# Designing a minibinder against a DUF5619 domain-containing protein

The target is a DUF5619 domain-containing protein from Pseudomonadota.

Target sequence: MTEQDAAPSCPLPREPDYSGVEVVELHPDPSPKDYREAMELANRVADEKLGEHMLLSWYDRDRDFESPQHASECHVDSAVPGYVDYGLYHGAKLKVDIEDGRFVFFYMPVEL

Starting binder sequence: QSAADDERDDELDEIREWYRAFLRMLQRKARRNGGRFTRRMRRALRMARRIYREQMRQVLRAFR

Everything said here about binding comes from computed structures, with neither poses nor outcomes measured experimentally.

## Along the binder's helices

The first variant, I51->V in helix 2, is a poorer predicted binder than the starting design. Binder I51 rests against target H90, and with valine, one carbon smaller, the binder can no longer be placed reliably. The starting interface may depend on that extra reach.

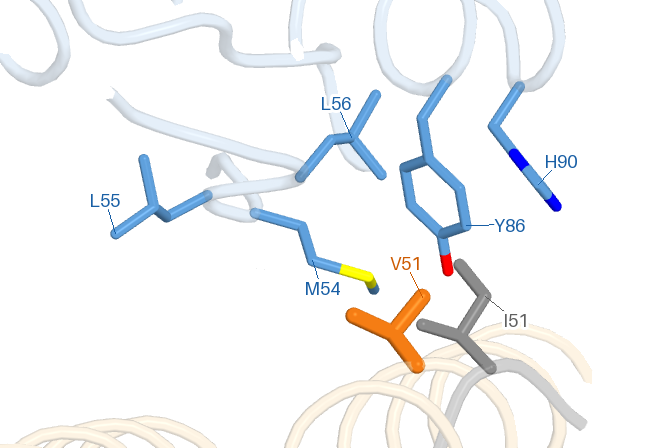
Binder mutation I51->V near target L56, Y86 and H90, with the old side chain gray, the new one orange and target residues blue. Here and below, any dashes link polar atoms that lie close in one sampled model; the text follows the consensus of the predictions, so the two can differ.

With R61->E, near the end of helix 2, predicted affinity falls. Binder R61 has no consistent partner on the target, yet reversing its charge leaves the pose uncertain. The contacts do not explain this.

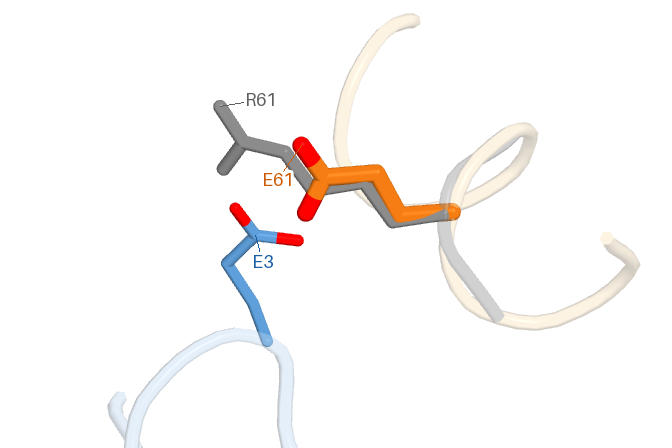
Binder mutation R61->E, laid onto the earlier design's pose, with target E3.

M41->Q, also in helix 2, lowers predicted affinity. Binder M41 only grazes target L112, and the variant has no dependable pose. A polar amide may suit that leucine less well, though so faint a contact is thin evidence.

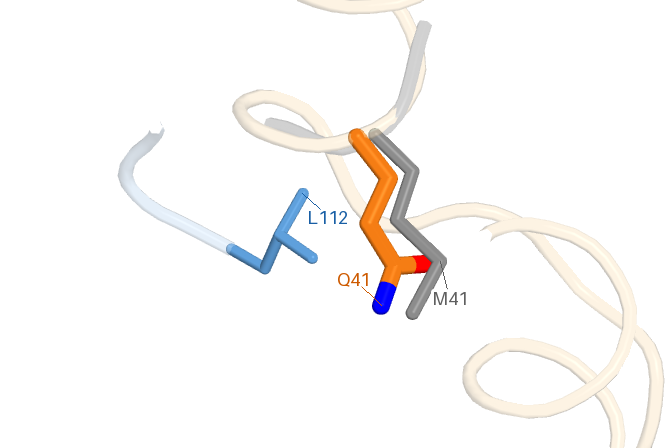
Binder mutation M41->Q, laid onto the earlier design's pose, with target L112.

Pairing E7->Y in helix 1 with R61->K in helix 2 gives a poorer predicted binder. Neither original residue touches the target consistently, and the variant's placement is unclear, so the loss cannot be traced to a contact or to either mutation.

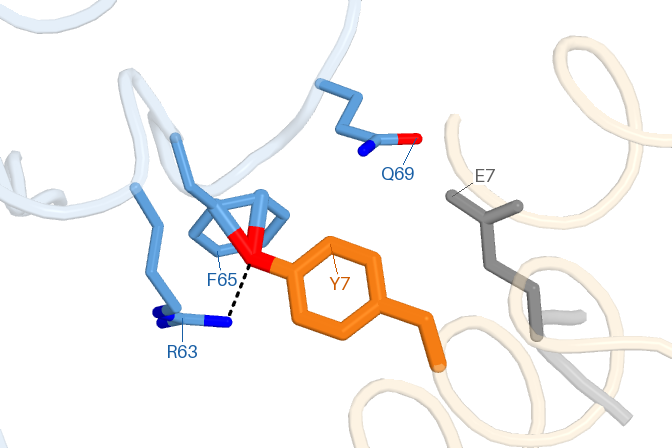
Binder mutation E7->Y with target R63, F65 and Q69.

E54->L in helix 2 makes predicted affinity fall. Binder E54 forms a hydrogen bond to target H90, which a leucine side chain cannot do. That may be why the variant finds no well-defined position.

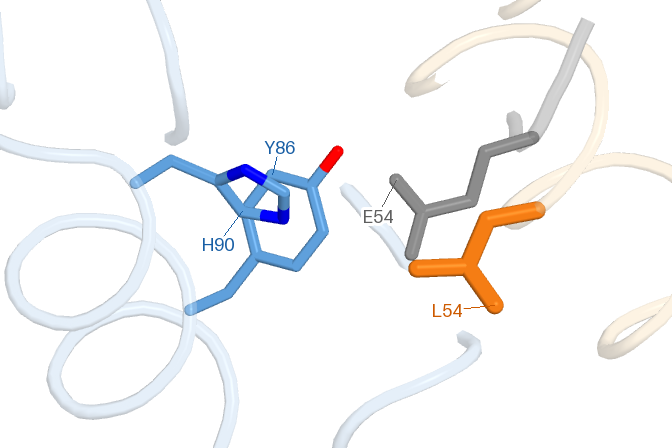
Binder mutation E54->L with target Y86 and H90.

The R40->I variant is a poorer predicted binder. Binder R40, early in helix 2, lies against target L112. Isoleucine might seem a natural partner for leucine, but the resulting pose is too uncertain to interpret.

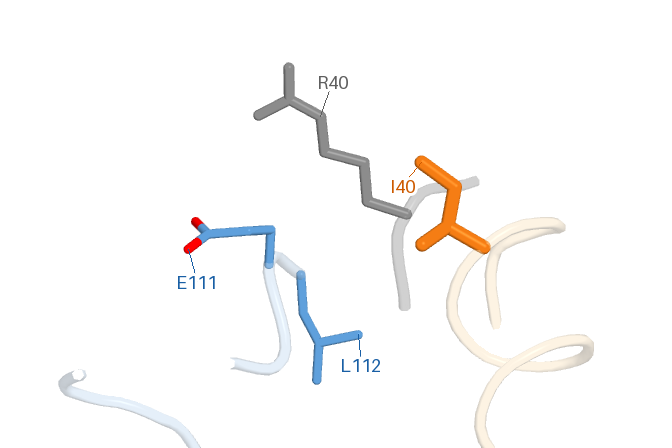
Binder mutation R40->I with target E111 and L112.

With R40->V, predicted affinity also falls, and again no reliable pose emerges. Both replacements are short, branched and uncharged, which suggests that arginine's length or charge matters beside target L112. The starting design remains the best design so far.

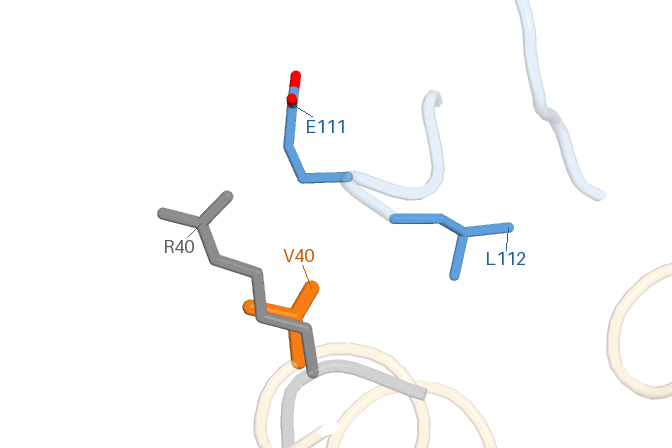
Binder mutation R40->V with target E111 and L112.

## Around target Y86, P68 and R63

E54->D gives a far better predicted binder and becomes the best design so far. Binder D54 trades glutamate's hydrogen bond to target H90 for one to Y86, and nestles against target P68 and Y86.

The whole pose shifts. Binder E7 and E11 gain salt bridges to target R63, and E11 leaves target Q69 and hydrogen-bonds to Y35. Binder W18 loses its hydrogen bond to the backbone of target L55, and binder I51 leaves target H90. Since leucine fared poorly here, a short polar side chain seems to favor this arrangement, with the benefit possibly spread over both helices.

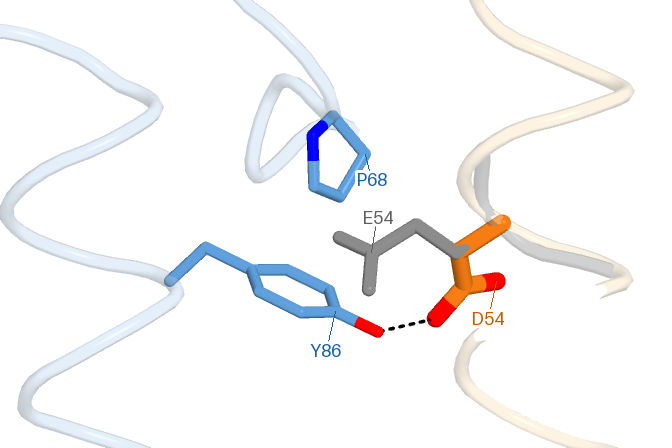
Binder mutation E54->D with target P68 and Y86, the old binder laid onto the new pose.

When E7->Y is made alone on the D54 design, predicted affinity falls sharply. Tyrosine still touches target R63 but cannot replace glutamate's salt bridge. In this pose, pairing the arginine's charge appears to matter more than covering it.

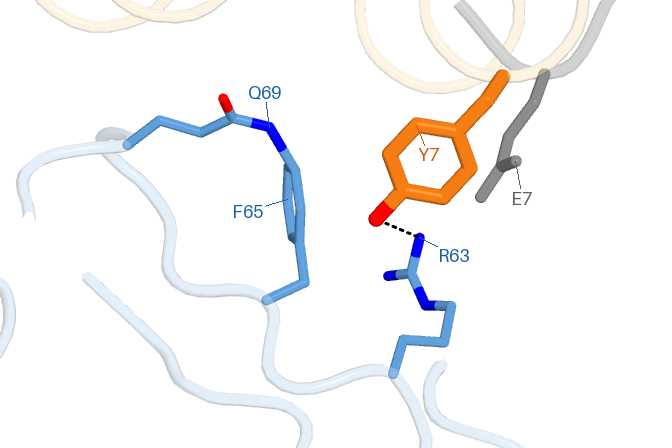
Binder mutation E7->Y beside target R63, F65 and Q69.

Together, Q55->M and Q58->G in helix 2 raise predicted affinity, and both are carried forward. Each glutamine lay against target P68. Binder M55 keeps that contact and adds target L55, while binder G58 only brushes target Q69. Methionine's flexible, nonpolar chain plausibly suits the leucine and proline surface, but no variant separates the two mutations.

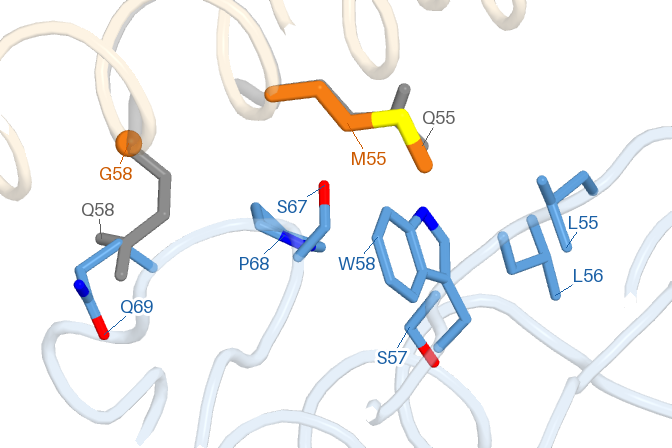
Binder mutations Q55->M and Q58->G with target L55, W58, P68 and Q69.

## Around target W58, F65 and L56

E11->L in helix 1 yields a better predicted binder and joins the best design so far. Binder E11 had a hydrogen bond to target Y35 and a salt bridge to R63. Leucine instead sits against target W58, R63 and F65.

Binder E14 now touches target Y35 and pairs with R63, while binder E7 keeps only a packing contact with that arginine and binder W18 leaves target M54. The likely gain is that leucine covers two aromatic rings while a neighboring glutamate takes over the polar partners.

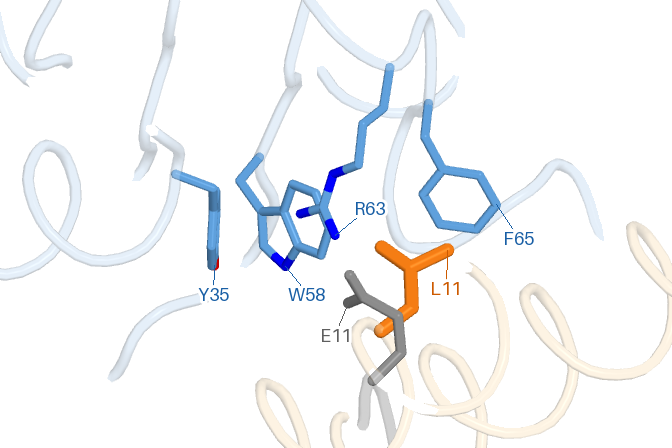
Binder mutation E11->L with target Y35, W58, R63 and F65.

R50->Q with I51->V in helix 2 leaves predicted affinity about the same, and neither is kept. Binder R50 only skims target Y86 and H90, and glutamine skims Y86 alone. Binder V51 retains target L56 but loses M54, which binder W18 regains. Valine was costly in the starting design, so the remodelled interface may tolerate it better, unless Q50 compensates.

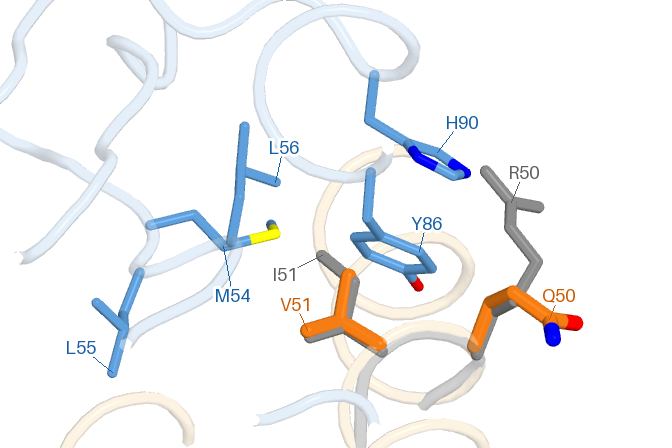
Binder mutations R50->Q and I51->V with target M54, L56, Y86 and H90.

The variant combining L11->F and M41->L is neither a better nor a poorer predicted binder, and is set aside. Binder F11 meets the same target W58, R63 and F65 as leucine, and binder L41 makes fuller contact with target L112 than methionine did. Gains and losses elsewhere, such as binder I51 exchanging target M54 for Y86, may cancel out.

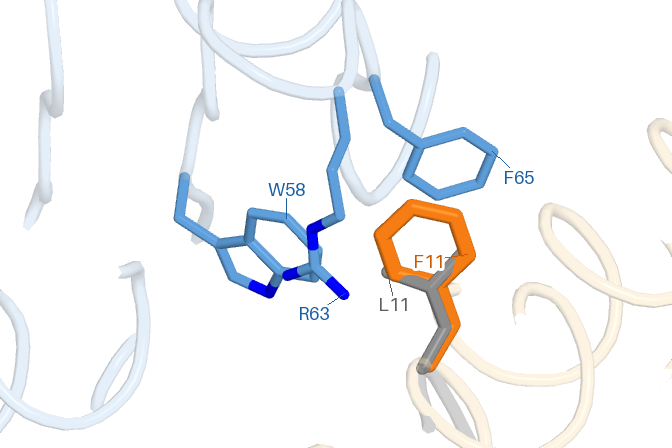
Binder mutation L11->F with target W58, R63 and F65.

After L11->I, predicted affinity is essentially unchanged, so L11 stays. Isoleucine also reaches target W58, R63 and F65. This patch appears to accept hydrophobic side chains of several shapes.

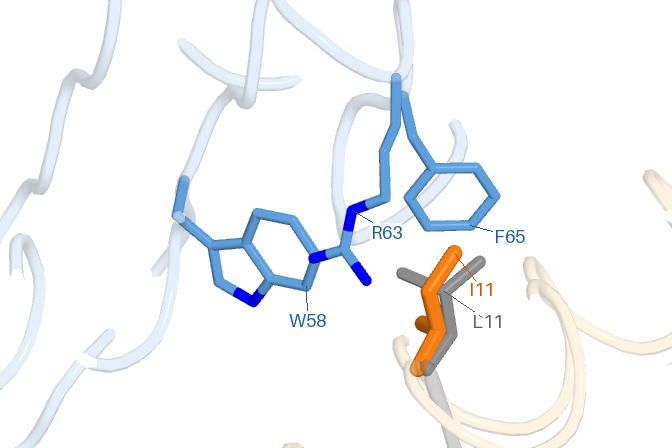
Binder mutation L11->I with target W58, R63 and F65.

## Around target R36 and L112

E17->M in helix 1 with M41->Y in helix 2 makes a far poorer predicted binder. Binder E17 had a salt bridge to target R36, whereas methionine finds no lasting partner. Binder Y41, like M41, only grazes target L112.

Helix 1's contacts rearrange: binder D10 pairs with target R36 and binder E7 with target R63, but binder L11 loses its contact with R63 and E14 its salt bridge there. Binder W18 also leaves target M39. Losing E17's charge is a plausible cause, though tyrosine may contribute.

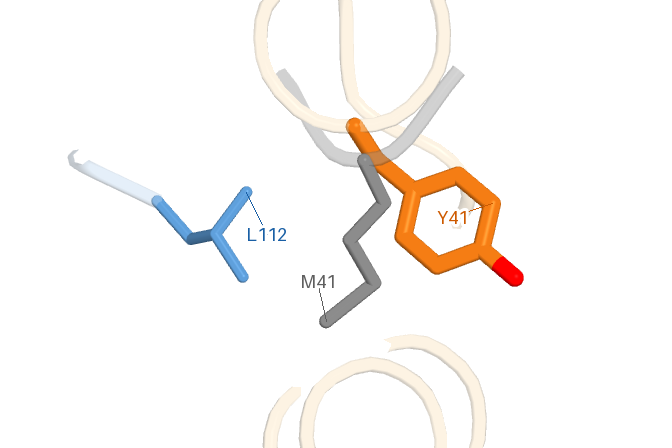
Binder mutation M41->Y with target L112.

With E17->F alone, predicted affinity falls. Phenylalanine gives up the salt bridge to target R36 and makes no stable contact. Binder D10 and E7 again pair with the target's arginines, while binder E14 loses its bridge to target R63 and binder W18 leaves target M39. This repeated pattern suggests that E17 helps hold helix 1 in position.

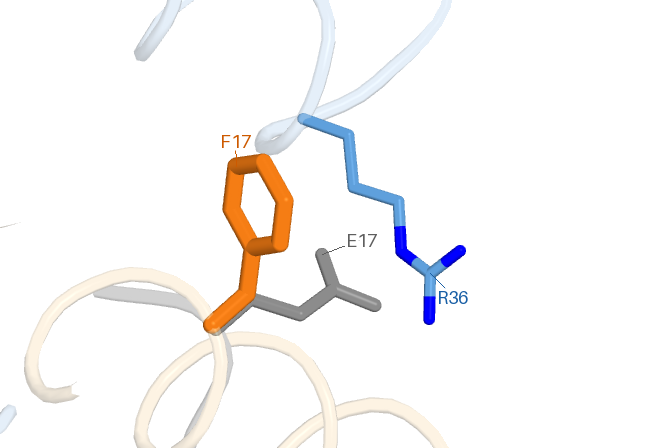
Binder mutation E17->F with target R36.

## The interface as a whole

The best design overall carries E11->L, E54->D, Q55->M and Q58->G. It is a far better predicted binder than the start, and its interface is modelled with confidence.

Final binder sequence: QSAADDERDDLLDEIREWYRAFLRMLQRKARRNGGRFTRRMRRALRMARRIYRDMMRGVLRAFR

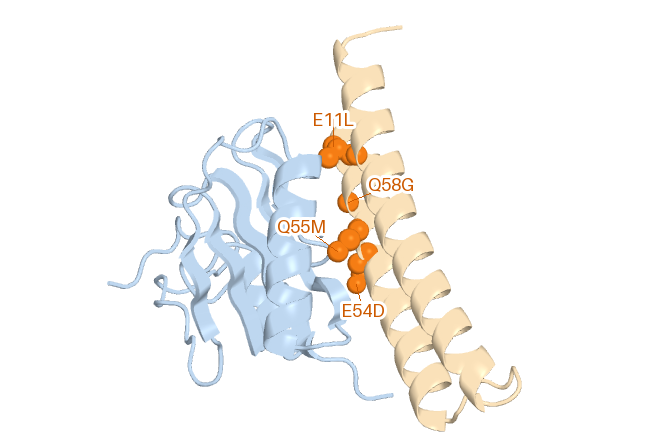
The final complex, with the target pale blue, the binder pale orange and side chains that differ from the start as orange spheres.

The predictions favor a broad hydrophobic face built from both helices. On helix 1, binder position 11 takes leucine, isoleucine or phenylalanine against target W58 and F65. Binder W18 and F22, never varied, cover target M39, M54, L55 and V110, while binder M25, L26 and K29 gather around target L112. On helix 2, binder M47, I51 and M55 cover the target strand from M54 to W58, although M55 was only introduced alongside G58.

Beside this face, the predictions favor well-placed acids: a short aspartate at binder position 54 for target Y86, and glutamates at 14 and 17 for target R36, with E14 also pairing with R63. They disfavor leucine at binder position 54, nonpolar residues at 17, tyrosine at 7 and short branched replacements for R40. Binder M41 and R61 call for caution despite their sparse contacts, since no change to either helped. Giving up a salt bridge for a hydrophobic side chain is favored only where that side chain finds a nonpolar surface and another acid takes over the charge.